# A minibinder for the Aureimonas type VI secretion protein

The target was a type VI secretion protein from Aureimonas, possibly a single domain of it.

Target sequence: MRDVTLSRRSLLALGLLLPVAGCSLLKKDPPLAKEIEIKKPADGAKIDFLATASPLVNPGRDGVPSPISVRLYILSSPDLFTEANFFELWEKDEATLGATLLGKKELFMTPSDVQRISAPLAPDALAVGVTVGFEEFQKAKWRAIIPLQGEKTLKIRAKIDSESVTLGPQDD

Starting minibinder: MLFVAFILSLNQEELASAEIEAPFEEALRRAKRLARKPRRRQPVNAYILKVGTPIIVKYLRPEEIQ

Here is the predicted structure of the unmutated complex.
């Protein structure tokens, strides 16, 4: 039996009179499979950030893989990050992100490179974003973002392929 | 201005890198010097990136490194 109800949940609340008990029918297709709660970090929380670049990363017009710039952002809100275009984030990131920008780190990676950094998470952090300066940015998936869920240590990996970046668990 | 130079083999394996704080023309000269080191004994690709911009600001093919 899944108890997905209480606070945030506010909802739905599956009826009290149904405690129903009995239950069996209602378990057929529970509403949402899971609920993600965004939470500020605990005191002393940190990020363990792993970046891996494909051997085929960042081909230019000549098709040859080439070095890439990568930026890690610690943010108090994801909205400005996700709404900005490529040049707003790369050329004017501090102005574009404004007060939501809590921390920034820039890495330079060659094909096949692997880099790991660790940094404290600011107390007001609610998301971590990554941008990658692909030469062919117009067709690339050049950014990714993940919300924080109160982790004491956020262990994430930026997987940088030819013209895309994804954020996910380090064991993925 | 701050630049990073990467010297890569033709298989794009990193052979050398350097941070260079200088005007671009000087950074270019230093990157070419890094690329020409006699002990390499192989052709290389050289890339110069400007810190804070997304795009490689100079790419030098092996024939441009003399």
């Amino acid at each position: 039996m899944r108890d997905v109800t209480l606070s945030r949940r506010s909802l739905l609340a599956l009826g009290l009179l149904l405690p129903v008990a009995g239950c069996s029918l209602l378990k057929k297709d529970p509403p949402l499979a899971k609920e993600i709660e965004i939470k500020k970090p605990a005191d002393g929380a940190k990020i363990d950030f792993l970046a891996t670049a494909s051997p085929l990363v960042n081909p230019g017009r000549d098709g040859v893989p080439s070095p890439i710039s990568v930026r890690l952002y610690i943010l108090s809100s994801p909205d400005l990050f996700t709404e900005a275009n490529f040049f707003e984030l790369w050329e004017k990131d501090e102005a574009t992100l404004g007060a939501t920008l809590l921390g920034k780190k820039e890495l330079f990676m060659t094909p096949s490179d692997v880099q790991r950094i660790s940094a404290p998470l600011a107390p007001d952090a609610l998301a971590v974003g990554v941008t990658v300066g692909f030469e062919e940015f117009q067709k690339a998936k050049w950014r990714a973002i993940i919300p924080l869920q109160g982790e004491k240590t956020l262990k994430i990996r930026a997987k940088i392929d030819s013209e895309s970046v994804t954020l996910g668990p380090q064991d993925d | 201005m701050l630049f990073v130079a990467f010297i890569l083999s033709l298989n794009q394996e990193e052979l050398a890198s350097a941070e260079i704080e200088a005007p671009f023309e000087e950074a270019l000269r230093r990157a070419k010097r890094l690329a020409r080191k006699p002990r390499r004994r192989q052709p290389v690709n050289a890339y110069i990136l400007k810190v804070g911009t997304p795009i490689i600001v100079k790419y030098l093919r092996p024939e441009e490194i003399q």

All structures and effects described here were predicted, and none came from a binding measurement.

## Round 1: leucine 49 to alanine

Leucine 49, in the binder's third strand, was mutated to alanine. The template (the best design so far, here the starting one) had no reliable placement on the target, so Leu49 had no assignable contacts. The mutation was predicted to be harmful. The variant also lacked a reliable placement, leaving the cause unclear.

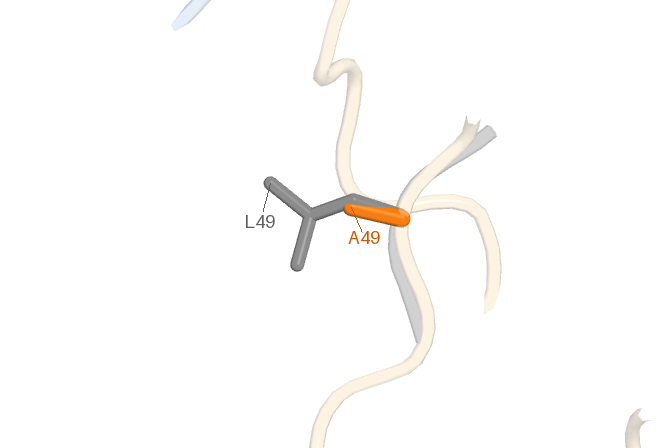
Leucine 49 to alanine, with the old binder overlaid on the new pose, the old side chain gray and the new one orange; target residues, blue in close-ups, are too distant to appear. The close-ups each come from a single predicted structure, whose polar contacts are dashed; some don't hold up in repeat predictions, and the text doesn't count them.

## Round 2: glutamate 14 to aspartate

Glutamate 14, a binder loop residue with no established contacts, became aspartate. Shortening the acidic side chain was predicted to be harmful. The binding mode remained uncertain and offered no explanation.

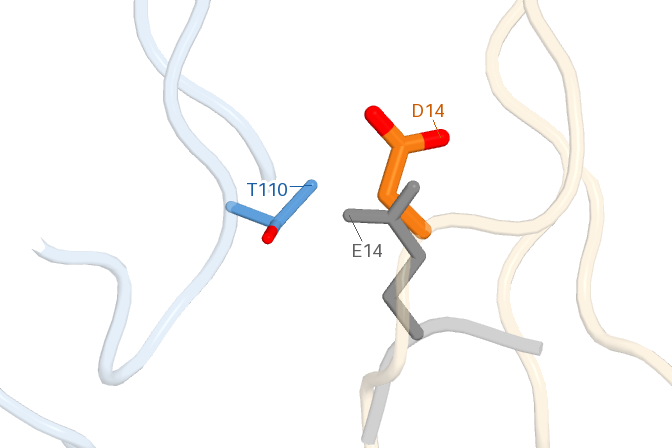
Glutamate 14 to aspartate, with target Thr110.

## Round 3: leucine 8 to proline

In the binder's first strand, leucine 8, whose partners were undefined, was changed to proline. The prediction was harmful, again without a trustworthy complex. Proline lacks a backbone NH and may have disturbed the strand.

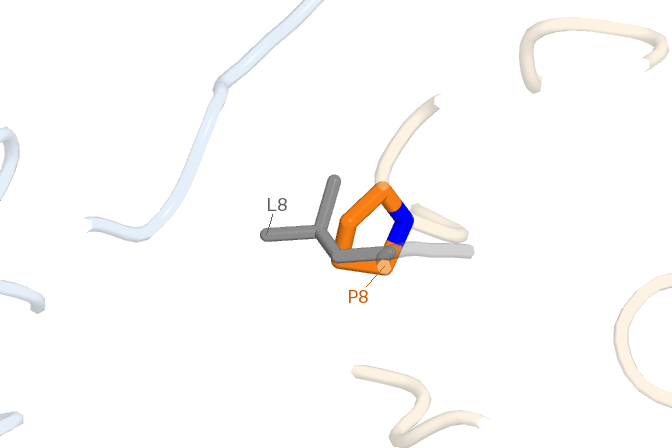
Leucine 8 to proline, with the old binder overlaid on the new pose and no target residue near enough to draw.

## Round 4: phenylalanine 6 to isoleucine

Phenylalanine 6, also in the first strand and without defined partners, became isoleucine. Giving up the ring was predicted to be harmful. Neither design docked convincingly, so no contact could be blamed.

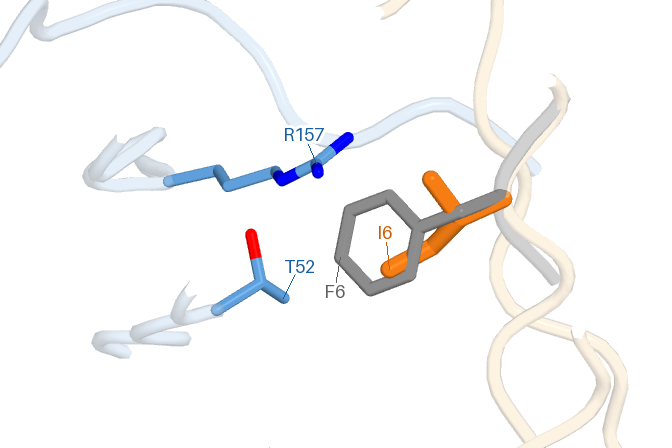
Phenylalanine 6 to isoleucine, with target Thr52 and Arg157.

## Round 5: leucine 8 to isoleucine

Binder leucine 8, still without assignable contacts, was mutated to isoleucine. This too was predicted to be harmful, and the placement stayed uncertain. Since the two residues are isomers, shape may have mattered here.

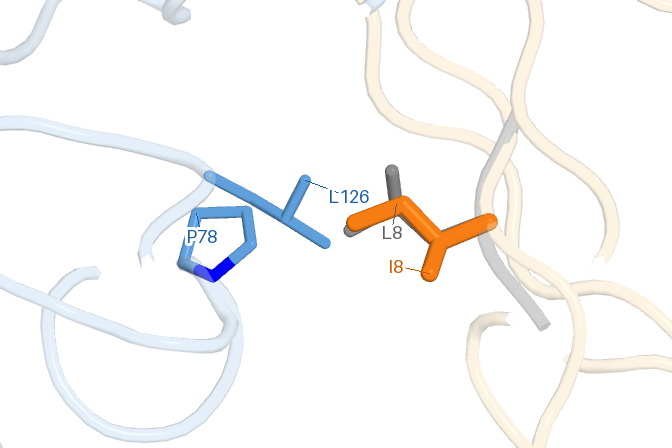
Leucine 8 to isoleucine, with the old binder overlaid on the new pose and target Pro78 and Leu126 drawn.

## Round 6: leucine 49 to phenylalanine

Binder leucine 49, which had no established partners, became phenylalanine. The mutation was predicted to be helpful and entered the template.

The binder now had a credible pose, with Phe49 against target Pro67, Ile68, Ser69 and Phe108. A broad nonpolar ring probably covered this largely hydrophobic strand surface better than leucine or alanine could.

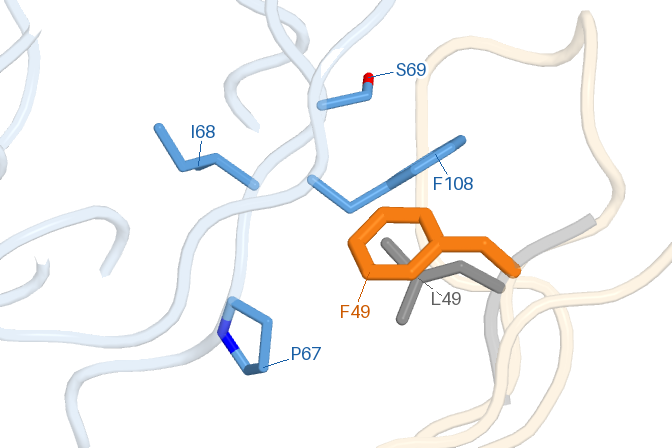
Leucine 49 to phenylalanine, with target Pro67, Ile68, Ser69 and Phe108.

## Round 7: leucine 8 to valine

Binder leucine 8, which rested on target Pro67 and Thr110 in the new template, was changed to valine. The effect was predicted to be very harmful.

The variant had no dependable pose. Valine, like isoleucine, branches close to the backbone, and neither they nor proline matched leucine, suggesting that its reach and shape were needed.

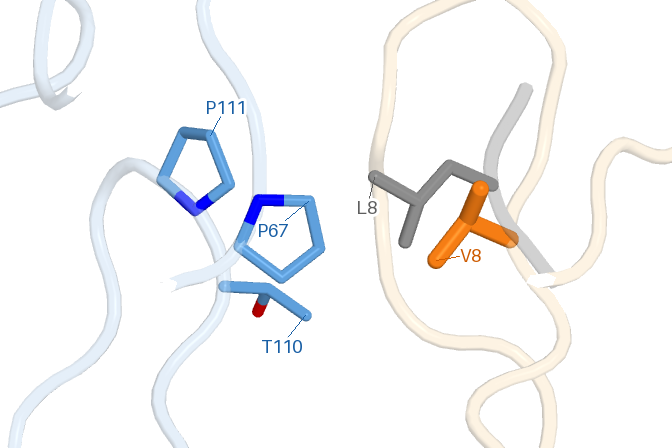
Leucine 8 to valine, with target Pro67, Thr110 and Pro111.

## Round 8: valine 51 to alanine

Valine 51, in a binder loop, lay against target Phe108 and was mutated to alanine. This was predicted to be strongly harmful.

The binder no longer settled convincingly on the target. A lone methyl group probably left too little hydrophobic surface against Phe108.

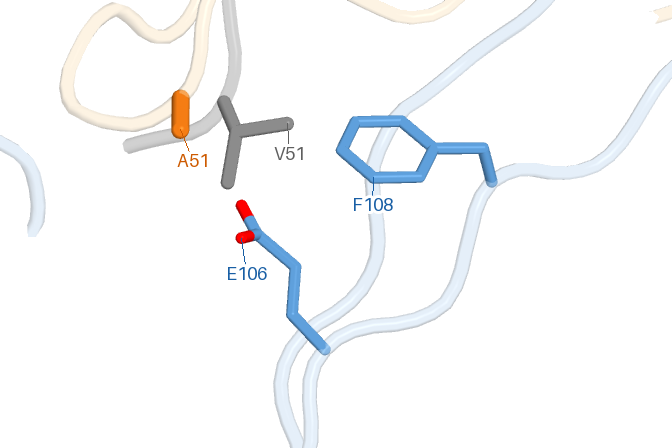
Valine 51 to alanine, with the variant overlaid on the earlier pose and target Glu106 and Phe108 drawn.

## Round 9: threonine 53 to glutamate

Binder loop residue threonine 53, which only grazed target Ser69, Arg71, Trp90 and Glu106, became glutamate. Predicted to be helpful, the mutation joined Phe49 in the template.

Glu53 brushed the same residues just as lightly, so contacts did not explain the gain. Attraction to target Arg71 was conceivable, but no salt bridge appeared, and acidic Glu106 was also nearby.

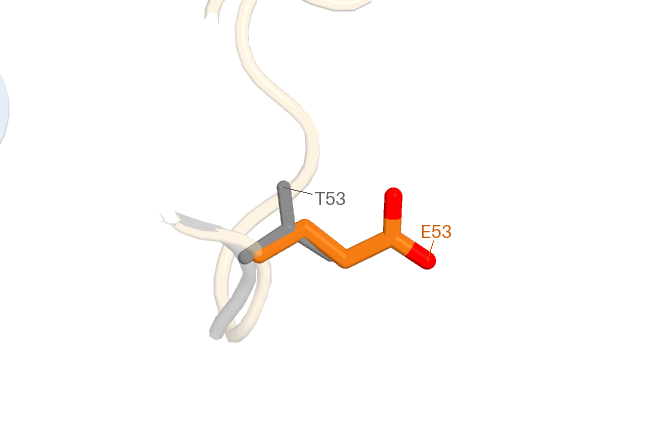
Threonine 53 to glutamate, with the old binder overlaid on the new pose and no target residue close enough to show.

## Round 10: isoleucine 55 to phenylalanine

Isoleucine 55, in the same binder loop, was mutated to phenylalanine. It had made only glancing contact with target Phe86, Gly133, Phe134, Glu135 and Phe137. The change was predicted to be very helpful and was carried forward with Phe49 and Glu53.

Phe55 packed against target Phe86, Phe87, Phe134, Glu135 and Phe137. The ring seemed to fill an aromatic pocket that isoleucine had hardly reached.

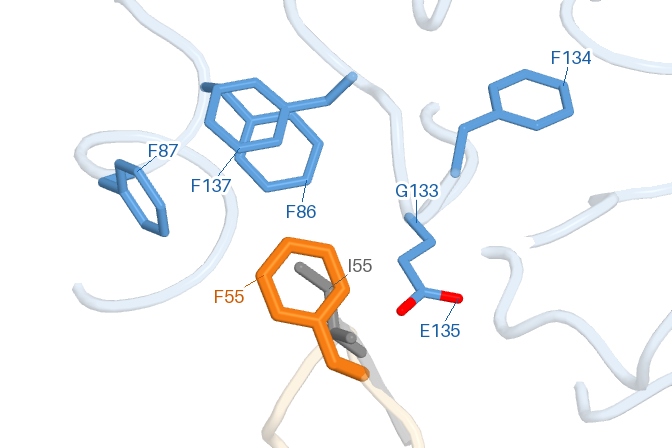
Isoleucine 55 to phenylalanine, with target Phe86, Phe87, Gly133, Phe134, Glu135 and Phe137.

## Round 11: phenylalanine 55 to tryptophan

Binder phenylalanine 55, seated among target Phe86, Phe87, Phe134, Glu135 and Phe137, became tryptophan. The larger ring was predicted to be harmful, and the template kept Phe55.

Trp55 retained target Phe86, Phe87 and Phe137 and hydrogen-bonded to the Phe134 backbone, but stopped packing against Phe134 and Glu135. Binder Phe49 also lost contact with target Ser69. The indole may have been too bulky, nudging the binder out of position.

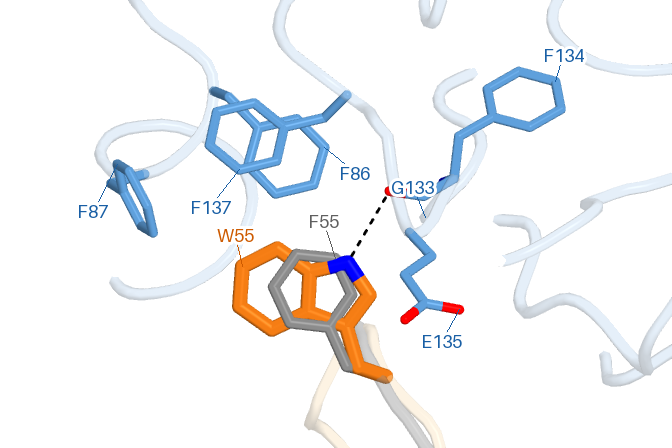
Phenylalanine 55 to tryptophan, with target Phe86, Phe87, Gly133, Phe134, Glu135 and Phe137.

## Round 12: phenylalanine 49 to histidine

Binder phenylalanine 49, which covered target Pro67, Ile68, Ser69 and Phe108, was changed to histidine. This was predicted to be severely harmful.

No reliable pose remained. Histidine's smaller, polar ring was probably a poor substitute on this hydrophobic patch.

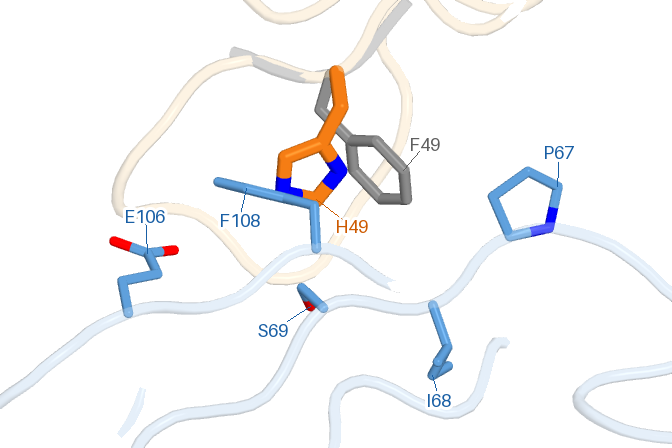
Phenylalanine 49 to histidine, with the variant overlaid on the earlier pose and target Pro67, Ile68, Ser69, Glu106 and Phe108 drawn.

## Round 13: alanine 18 to phenylalanine

Alanine 18, in the binder's second strand, had no lasting target contact and became phenylalanine. The mutation was predicted to be harmless but brought no clear gain, so it was not kept. Phe18 found no stable partner either, presumably because it lay outside the interface.

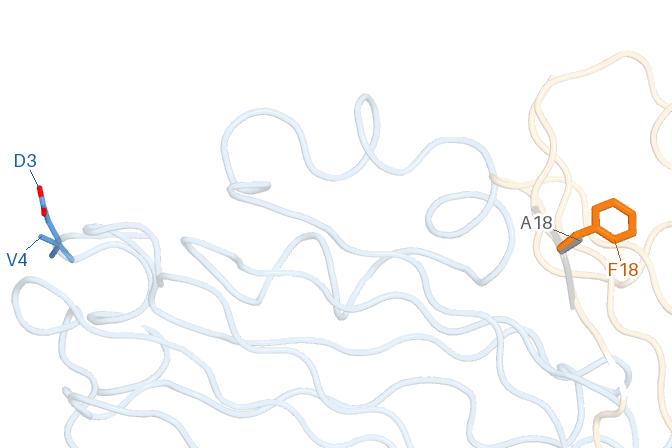
Alanine 18 to phenylalanine, with target Asp3 and Val4.

## Round 14: serine 17 to lysine

Neighboring binder serine 17, likewise without a steady partner, was mutated to lysine. Lysine was predicted to be harmless, with about the same result as the template, which kept serine. Lys17 skimmed target Phe108, apparently too lightly to matter.

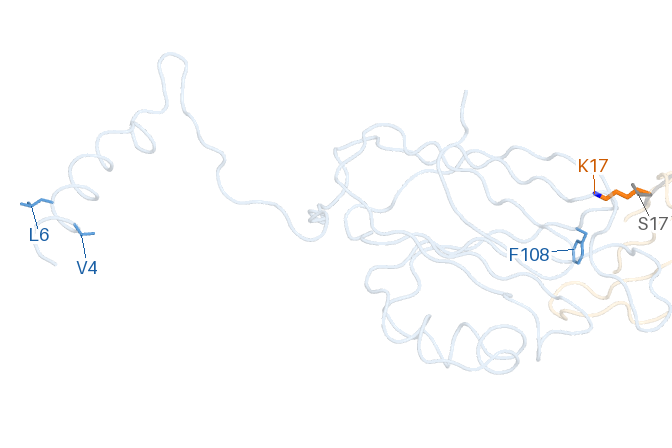
Serine 17 to lysine, with target Val4, Leu6 and Phe108.

## Round 15: phenylalanine 49 to tyrosine

Binder phenylalanine 49, lying on target Pro67, Ile68, Ser69 and Phe108, became tyrosine. Adding the hydroxyl was predicted to be very harmful.

Tyr49 kept all that packing and gained hydrogen bonds to the backbone of target Pro67, Ile68 and Ser69, so the contacts alone did not account for the loss. Burying a hydroxyl may have cost more in desolvation or crowding than those bonds repaid. With the alanine, leucine and histidine results, this suggested a need for a large, wholly nonpolar side chain.

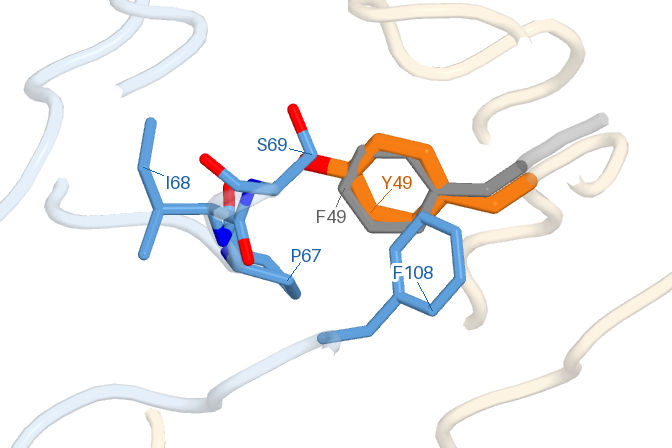
Phenylalanine 49 to tyrosine, with target Pro67, Ile68, Ser69 and Phe108.

## Round 16: glutamate 13 to serine

Glutamate 13, a binder loop residue without persistent target contacts, was changed to serine. Removing the charge was predicted to be harmless, though no real improvement, and the template stood. Ser13 had no steady partner either, which probably explained the indifference.

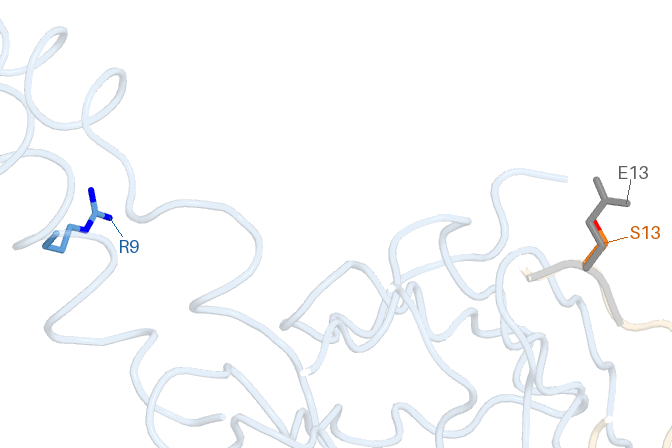
Glutamate 13 to serine, with target Arg9.

## Round 17: tyrosine 47 to serine

Tyrosine 47, in the binder's third strand, leaned on target Pro67 and was mutated to serine. The prediction was strongly harmful.

The variant lost its well-defined pose. Aromatic rings stack well on proline, and serine probably could not replace that surface, although Tyr47 may also have supported the binder's own fold.

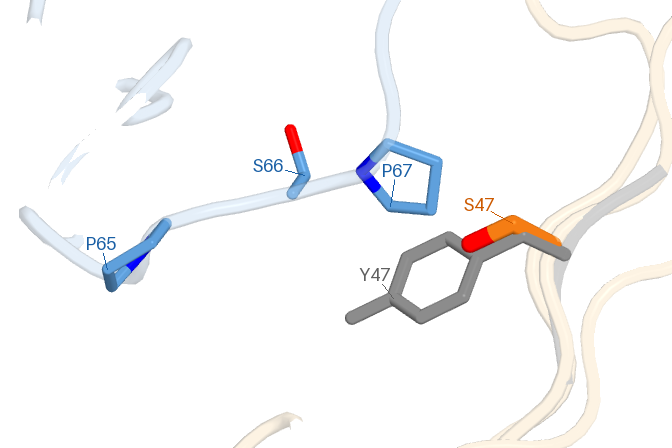
Tyrosine 47 to serine, with the variant overlaid on the earlier pose and target Pro65, Ser66 and Pro67 drawn.

## The best design

The best design came from round 10 and carried leucine 49 to phenylalanine, threonine 53 to glutamate and isoleucine 55 to phenylalanine. It was predicted to be far better than the start, with a confidently modelled interface.

Final sequence: MLFVAFILSLNQEELASAEIEAPFEEALRRAKRLARKPRRRQPVNAYIFKVGEPFIVKYLRPEEIQ

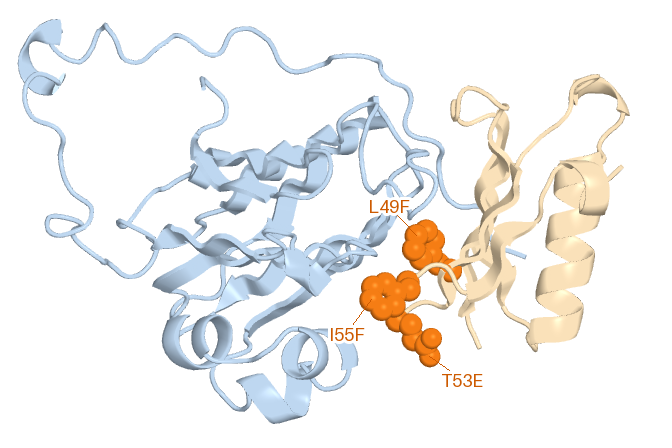
The final complex, with the target pale blue, the binder pale orange and the side chains that differ from the start as orange spheres.

## What the target wants from a binder

The predictions favored hydrophobic coverage of two target patches. Around target Pro67 and Phe108, they preferred binder Phe49, supported by Leu8, Tyr47 and Val51, with Val4 and Phe6 also packing there. In the pocket formed by target Phe86, Phe87, Phe134 and Phe137, they preferred phenylalanine at binder position 55 over both isoleucine and tryptophan.

Polar contacts bordered these patches. The backbone of binder Gly52 hydrogen-bonded to target Arg71 and Glu106, and that of binder Pro54 to target Ser69, while the Pro54 ring lay on target Phe86 and Trp90. Binder Gln12 bonded to the backbone of target Pro65, and binder Glu14 to target Thr110, despite the like charge of target Asp113 nearby. Glutamate was favored over threonine at binder position 53 for no clear reason, while the mutations at 13, 17 and 18 mattered little.

The predictions argued against polar rings at binder position 49, extra bulk at 55, smaller side chains at 6, 14, 47 or 51, and proline, isoleucine or valine at 8. At both 49 and 55, they favored a well-fitting nonpolar ring over one that added hydrogen bonds.